Fitting a nanobody to a helix with an acidic edge

The site on this Lactococcus carrier domain-containing protein posed a mixed chemical problem. Exposed methionine, valine, isoleucine and leucine side chains lay along a helix that ran into a stretch rich in glutamate and aspartate. A binder had to cover a greasy surface while accommodating the negative charge beside it. All structures and outcomes described here were computed, and none was tested at the bench.

The target sequence was: MVDEQVKDVIASAIETDEGVTRRVKSDDSLADNLDFDSVRMMILITLLEEKFNLDIDEGEISDIKTVSEVTTFIERKLEKNEK

The starting nanobody, numbered sequentially along its chain rather than by an antibody scheme, was: QVQLQESGGGLVMTGGSLRLSCAVSGRTDGIIFMAWFRQAPGKEREFVSGMRWRDGRTYSADSVKDRFTISRDKTKNTVYLQMNSLKPEDTAVYYCAAIEWDDGSGGSYGGATVYWGQGTQVTVSS

Predicted starting complex, target first:
Amino acid sequence: MVDEQVKDVIASAIETDEGVTRRVKSDDSLADNLDFDSVRMMILITLLEEKFNLDIDEGEISDIKTVSEVTTFIERKLEKNEK
Amino acid sequence: QVQLQESGGGLVMTGGSLRLSCAVSGRTDGIIFMAWFRQAPGKEREFVSGMRWRDGRTYSADSVKDRFTISRDKTKNTVYLQMNSLKPEDTAVYYCAAIEWDDGSGGSYGGATVYWGQGTQVTVSS
């Protein structure tokens, strides 16, 4: 499920060595709820590219604010990038 | 683990050039991305330029993409940032970063580890 895979990737981008795993919800704001800054955002982009075998430019997702919006973006990219 | 060491920072005049180096050592077989970030006083750390390790695709922030070039030396495990046409607003501590990730294909849950260097100061005077 793309939604669950996206949540797992987002959790990987915010995990610490302390082993604390945040629960990622579809309506979470990346900036406000999950404390994403530009570093975390670039990490997220790289992990999404590797997980889904995509090419993502930073400008393509600059307006994305929530977890569900990330999922929608990935689903659209996968439909266009039909192997 | 992975160790990163930056070098090449210093004081330079507006319009000048610098080349930063990041030497990568340790176990590097899980690295998927190498990047440069920078942090100016009172600001958050921001992305500058990066390279997808498997194929060398490069990424750059709009503010630097015509002036800064990321490259690598495959034989020395070293990543470079060539900075041209430097401006006072480029003044910051520059950090090298490596993203290591196991995507879970080997039966384990995937996870990411980000390694950081200690940083190198770049100061651009007018």

In the starting model, the binder's framework residues Phe37, Arg45, Phe47 and Trp116 covered target Val39 and Met42. CDR1 and CDR3 lay further along the helix, while CDR2 faced the acids. This design was the current lead at the outset, and each trial was built on and compared with the lead of the moment.

The first trial put tryptophan in place of Arg54 in CDR2 and asparagine in place of Ala112 in CDR3, and the modelled interaction got weaker. The tryptophan lay against target Glu50 but could not reproduce the arginine's salt bridge. Asn112 stayed on target Leu47 and added a hydrogen bond to the Ser12 backbone. The lost charge pair was a plausible cause, although neither mutation was tried alone.

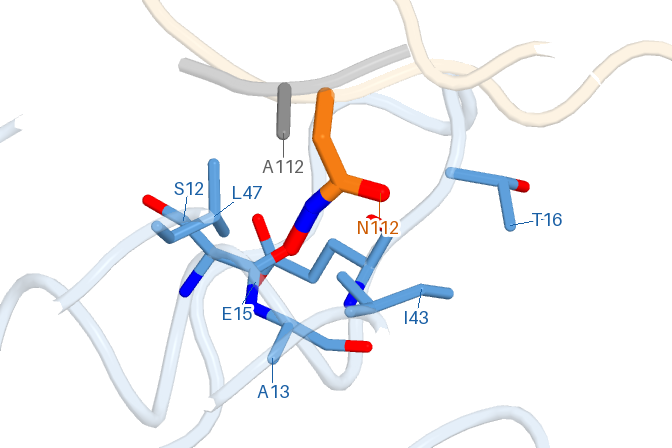
Asparagine in place of Ala112 near target Ser12, Thr16 and Leu47, with the old side chain gray, the new one orange and target residues blue. Each close-up shows one of several predicted models, with close polar atoms joined by dashes; only those that persist from model to model count as bonds in the text.

Asparagine in place of the binder's Asp55, in CDR2, was disfavored by the calculation. The aspartate had made no lasting contact, and the asparagine only grazed the target's own Asp55. Removing a negative charge near an acidic patch might have seemed helpful, and the contacts did not explain the loss.

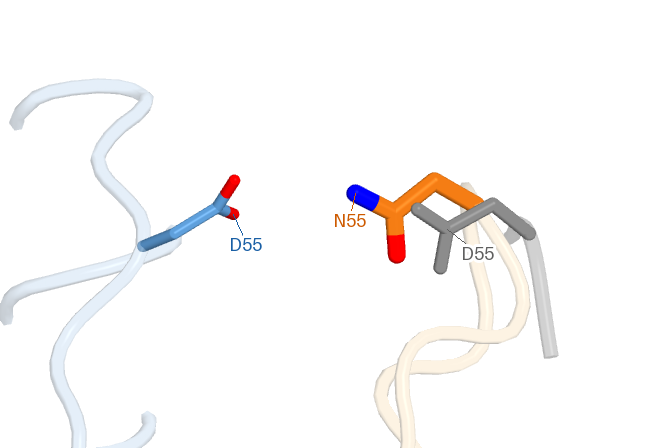
Asparagine in place of binder Asp55, beside target Asp55.

Isoleucine in place of Phe33, in CDR1, was expected to reduce affinity. Both side chains rested on target Met42 and Thr46, but the surroundings changed. Binder Arg52 lost its hydrogen bond to the target's Leu54 backbone, and binder Asp62 came close to the like-charged target Glu58. New contacts from binder Arg57 apparently did not compensate.

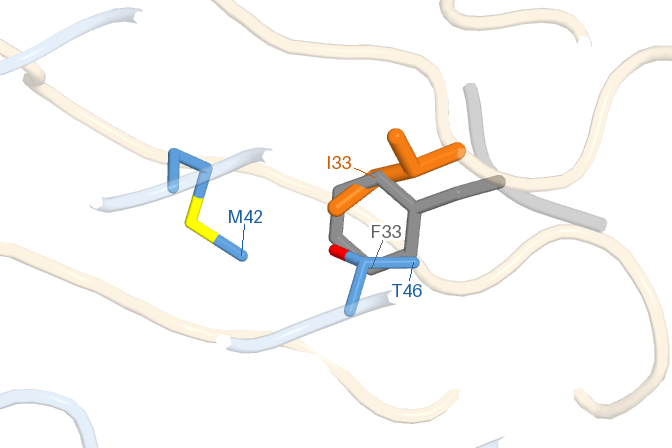
Isoleucine in place of Phe33, with target Met42 and Thr46.

With arginine in place of Ile99, in CDR3, the modelled interaction became much weaker. The isoleucine had sat on target Ile43 and Thr46, and the variant could not be placed reliably at all. A long, charged side chain was probably a poor match for this largely nonpolar stretch.

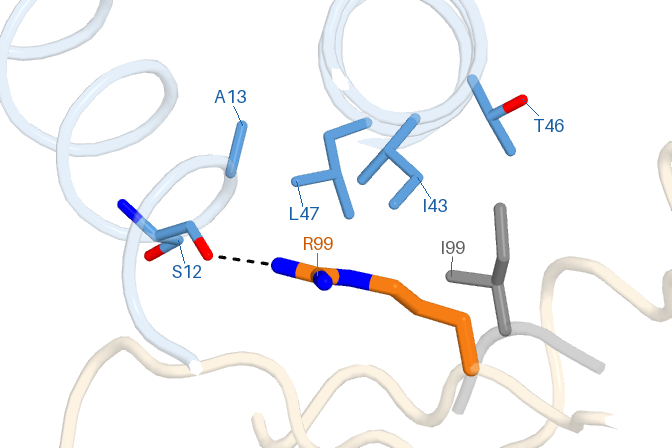
Arginine in place of Ile99, with target Ile43, Thr46 and Leu47.

The calculation disfavored the pairing of glycine in place of Tyr59, in CDR2, with tyrosine in place of Val114, in CDR3. Glycine gave up the tyrosine's packing and hydrogen bond with target Glu49. Tyr114 exchanged the valine's contact with target Ile43 for a hydrogen bond to the Ser12 backbone. The whole binder shifted, and either mutation could have been responsible.

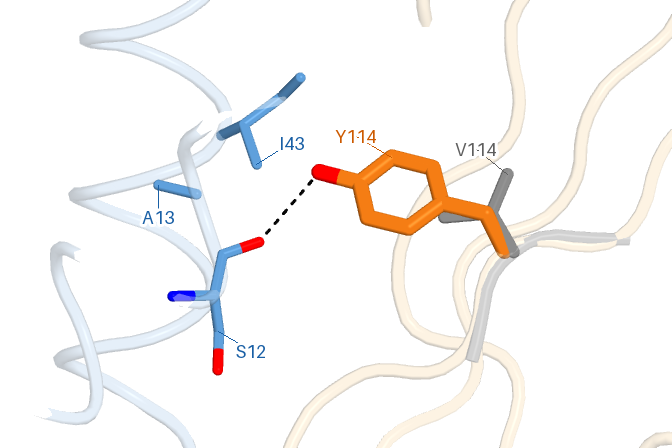
Tyrosine in place of Val114 near target Ser12, Ala13 and Ile43, with the old binder laid onto the new pose.

Tyrosine in place of Ile99 together with isoleucine in place of Ala112 was predicted to reduce affinity. Tyr99 kept target Ile43 but traded Thr46 for Val39, while residue 112 moved from Leu47 to Ile43 and formed a main-chain hydrogen bond with Ser12. In the shifted pose, binder Arg52 lost its links to target Leu54 and Asp55. The added bulk in CDR3 may have pulled CDR2 out of register.

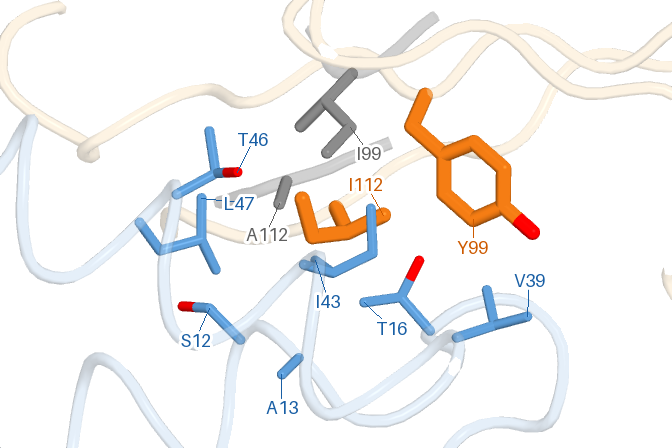
Tyrosine in place of Ile99 and isoleucine in place of Ala112, with target Ser12, Val39, Ile43, Thr46 and Leu47.

Histidine in place of Arg57, in CDR2, with serine in place of Gly111, in CDR3, left predicted affinity about the same, so the current lead stayed. The arginine's salt bridges to target Asp55 and Asp57 disappeared, and the serine only skimmed target Ser12 and Ile14. Those salt bridges seemed dispensable, unless the serine had offset their loss.

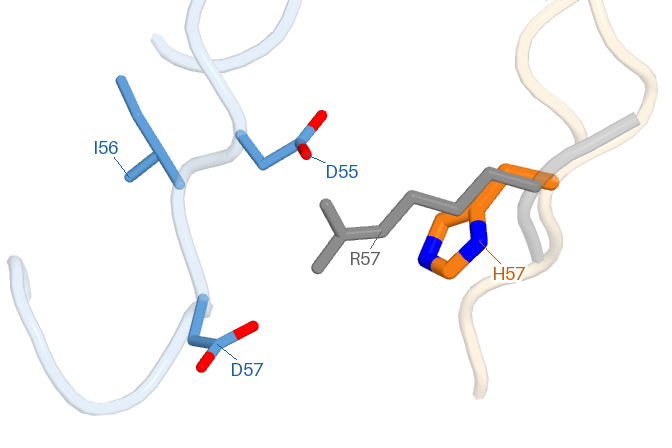
Histidine in place of Arg57, with target Asp55, Ile56 and Asp57.

Isoleucine in place of Arg52, in CDR2, was strongly disfavored by the calculation. The arginine had bridged target Glu49 and Asp55 while hydrogen bonding to the Leu54 backbone. Isoleucine could supply neither the charge nor the donors, and no dependable binding arrangement emerged.

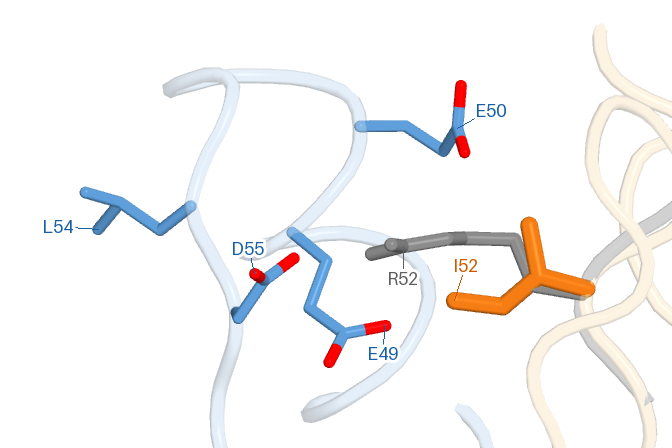
Isoleucine in place of Arg52, laid onto the earlier pose, with target Glu49, Leu54 and Asp55.

When tyrosine in place of Arg57 was combined with aspartate in place of Trp101, in CDR3, the modelled interaction weakened. Tyr57 offered a hydrogen bond to target Asp57 instead of salt bridges. The tryptophan had covered target Leu47, Glu50 and Lys51, whereas the aspartate brought negative charge close to Glu50. That repulsion was a reasonable suspect, though not an isolated one.

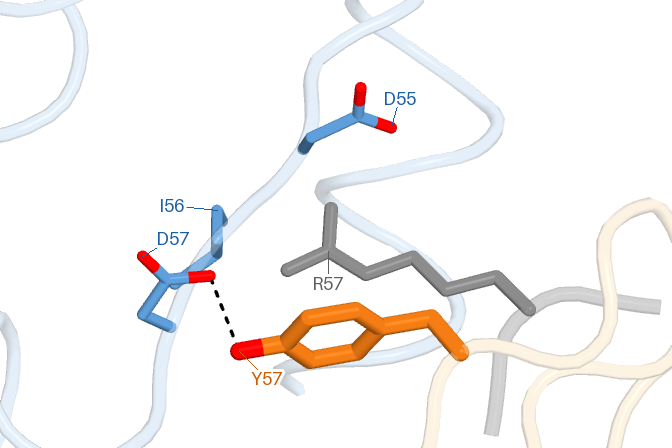
Tyrosine in place of Arg57, with target Asp55, Ile56 and Asp57.

Lysine in place of Arg52 was expected to reduce affinity sharply. It kept the positive charge but only brushed target Glu49, with no salt bridges or backbone hydrogen bond. The site appeared to need the broad guanidinium group, which can donate hydrogen bonds in several directions at once.

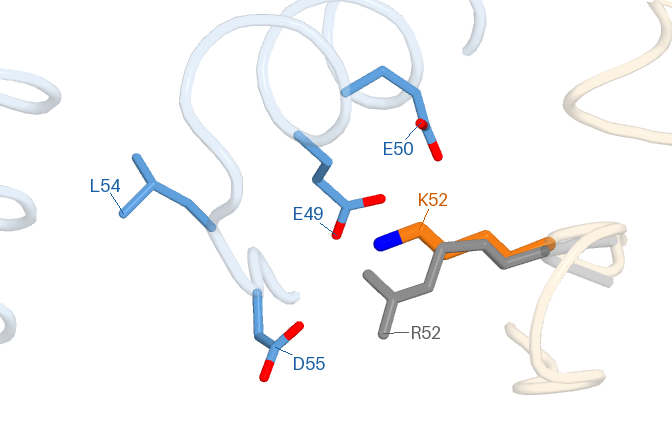
Lysine in place of Arg52, with target Glu49, Leu54 and Asp55.

Valine in place of Trp101 made no appreciable difference to the modelled interaction and was not kept. The ring's contacts with target Leu47, Glu50 and Lys51 shrank to a light touch on Leu47. The tryptophan therefore seemed to contribute less than its size suggested.

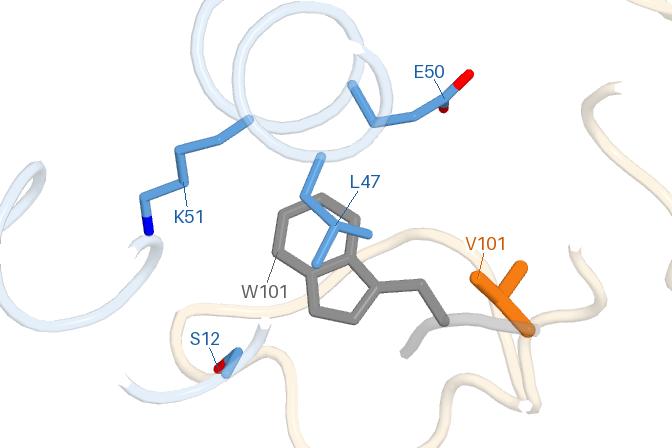
Valine in place of Trp101, with target Leu47, Glu50 and Lys51.

Aspartate in place of Tyr109 and leucine in place of Val114, both in CDR3, were together expected to enhance affinity, and this design became the current lead. The tyrosine had leaned on target Asp8, while the aspartate had no regular partner. Leucine replaced the valine's packing on target Ile43 with light touches across Thr16, Asp17, Val39 and Ile43. The contacts offered no clear explanation, and the credit belonged to the pair.

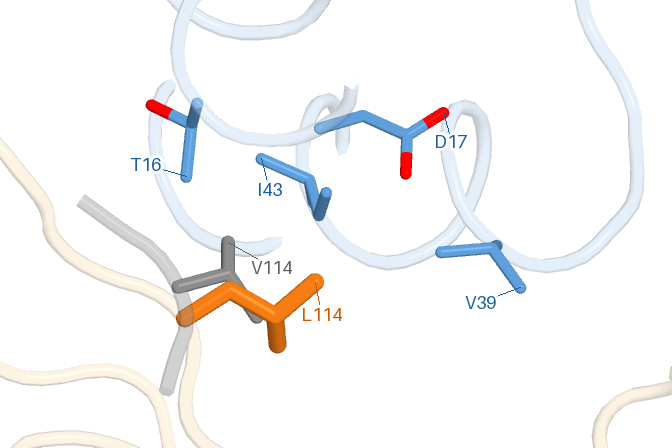
Leucine in place of Val114, with target Thr16, Asp17, Val39 and Ile43.

Tyrosine in place of Trp101, with valine in place of Leu114, was disfavored by the calculation. Tyr101 stayed on target Leu47 and Val114 returned to Ile43, but binder Ile32 and Ile99 both lost hold of target Thr46. Since position 101 had tolerated valine, this hinted that Leu114 mattered, without establishing it.

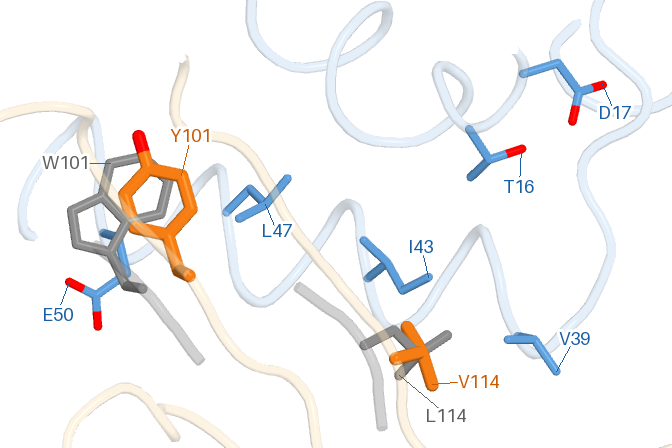
Tyrosine in place of Trp101 and valine in place of Leu114, with target Thr16, Val39, Ile43 and Leu47.

Histidine in place of Arg52 plus tyrosine in place of Ala112 made the modelled interaction far weaker. Tyr112 spread over target Ser12, Ala13, Ile43 and Leu47 and hydrogen bonded to the Ala13 backbone. His52, however, hardly reached target Glu49, and the arginine's network was gone. Earlier substitutions at 52 suggested that this loss could account for the result.

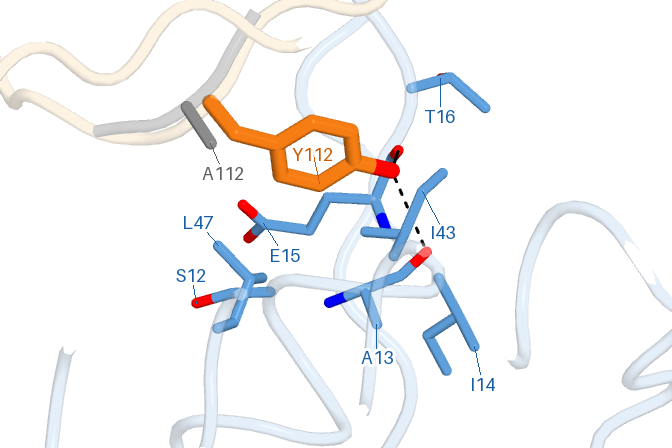
Tyrosine in place of Ala112, with target Ser12, Ala13, Ile43 and Leu47.

Phenylalanine in place of Leu114 was expected to reduce affinity greatly. The ring settled on target Ala13 and Ile43, more firmly than leucine had touched anything. Meanwhile binder Phe37 left target Met42, and binder Phe47 lost a backbone hydrogen bond with target Ser38. A rigid ring here probably disturbed the seating of the framework.

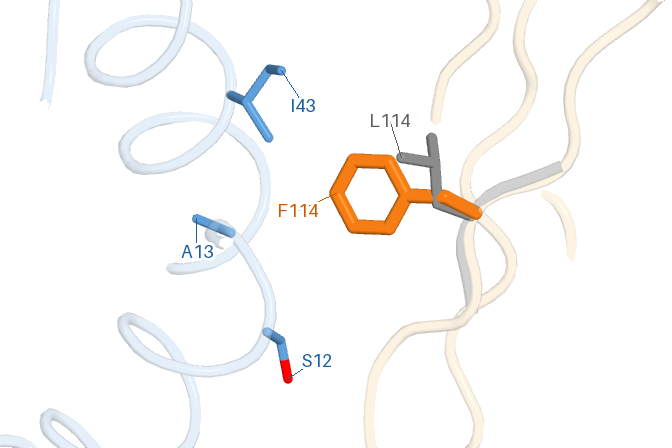
Phenylalanine in place of Leu114 near target Ser12, Ala13 and Ile43, with the old binder laid onto the new pose.

Asparagine in place of binder Asp55, now tried on the current lead, was again disfavored by the calculation. As before, it made only glancing contact with target Asp55, and this time binder Tyr59 stopped packing against target Glu49. The aspartate may have helped to organize CDR2, but the interface did not show how.

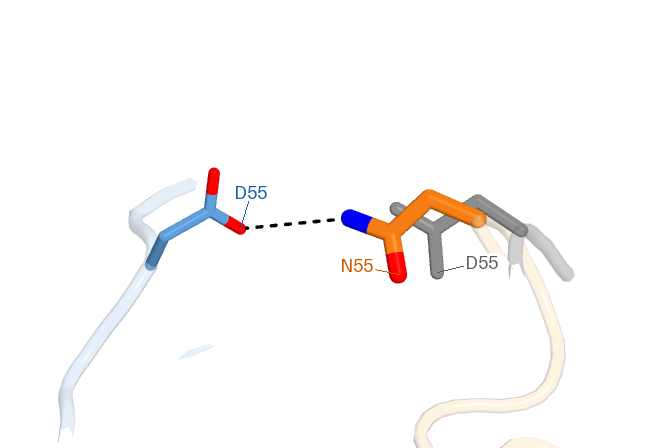
Asparagine in place of binder Asp55, with target Asp55.

With leucine in place of Phe33, the modelled interaction got stronger, and this design became the current lead. Leucine kept target Met42 but let go of Thr46, and binder Tyr59 joined it on Met42. Since isoleucine had fared worse on the starting design, shape probably mattered more than size, with leucine's more distant branch point perhaps fitting better.

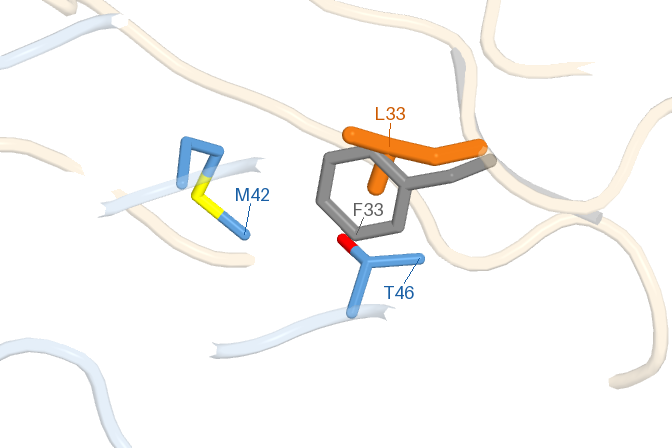
Leucine in place of Phe33, with target Met42 and Thr46.

Alanine in place of Arg52 was predicted to reduce affinity. The salt bridges to target Glu49 and Asp55 and the hydrogen bond to Leu54 all vanished, while binder Arg57 picked up Glu49. The penalty was milder than with other replacements, but the current lead had changed and the contacts did not settle why.

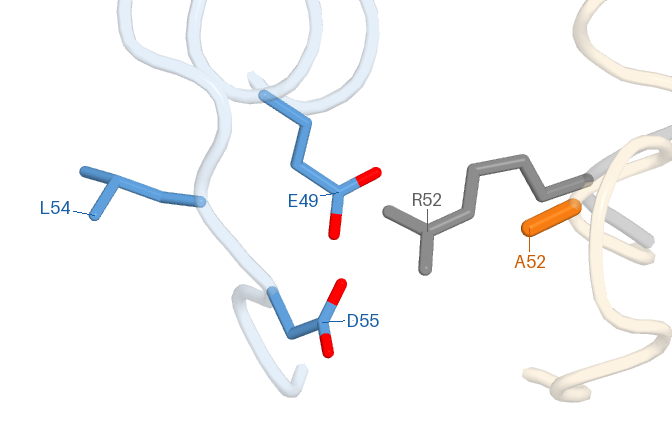
Alanine in place of Arg52, with target Glu49, Leu54 and Asp55.

Alanine in place of Arg52 combined with leucine in place of Gly110, in CDR3, was heavily disfavored by the calculation. Ala52 again made no contact, and Leu110 merely grazed target Ser12 where glycine had stood clear. Binder Leu33 and Arg45 came away from target Met42 and Val39, respectively. Comparison with alanine alone pointed to an extra cost from the leucine, possibly because the loop needed glycine's flexibility.

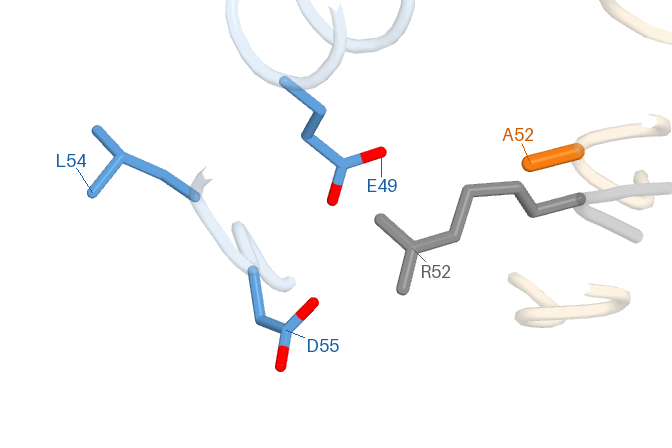
Alanine in place of Arg52, shown with target Glu49, Leu54 and Asp55.

The best design overall carried leucine in place of Phe33, aspartate in place of Tyr109 and leucine in place of Val114. Its predicted interaction was much stronger than that of the starting nanobody, although confidence in the modelled interface was only moderate.

Its sequence was: QVQLQESGGGLVMTGGSLRLSCAVSGRTDGIILMAWFRQAPGKEREFVSGMRWRDGRTYSADSVKDRFTISRDKTKNTVYLQMNSLKPEDTAVYYCAAIEWDDGSGGSDGGATLYWGQGTQVTVSS

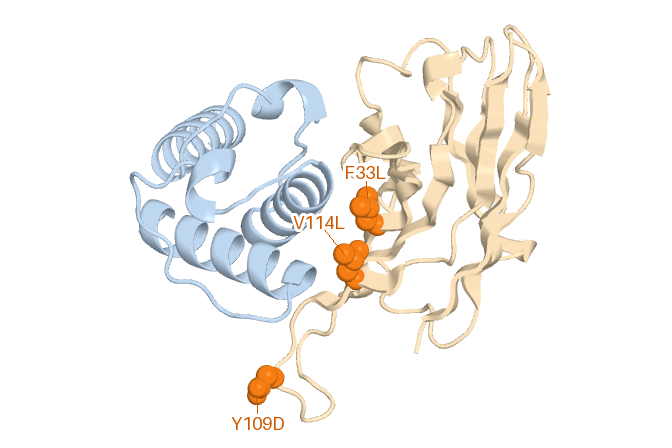
The final complex, with the target pale blue, the binder pale orange and the side chains that differ from the start as orange spheres.

At the acidic edge, the predictions favored arginine at binder position 52, tying together target Glu49, Asp55 and the Leu54 backbone, and even lysine was no substitute. They also favored keeping the binder's Asp55 and, less certainly, Arg54 against target Glu50 and Tyr59 against Glu49. Binder Arg57 and Trp101 looked more negotiable, though an acid near target Glu50 was suspect.

Along the helix, the predictions favored medium-sized aliphatic side chains: leucine at binder position 33 on target Met42, isoleucine at 99 on Ile43 and Thr46, and leucine at 114, which arrived with Asp109. These accompanied the framework's unchanged cover of target Val39 and Met42. The calculations argued against positive charge at 99, aromatic rings at 114 and probably bulk at 110, and no design that gained a hydrogen bond to the target backbone at Ser12 or Ala13 came out ahead.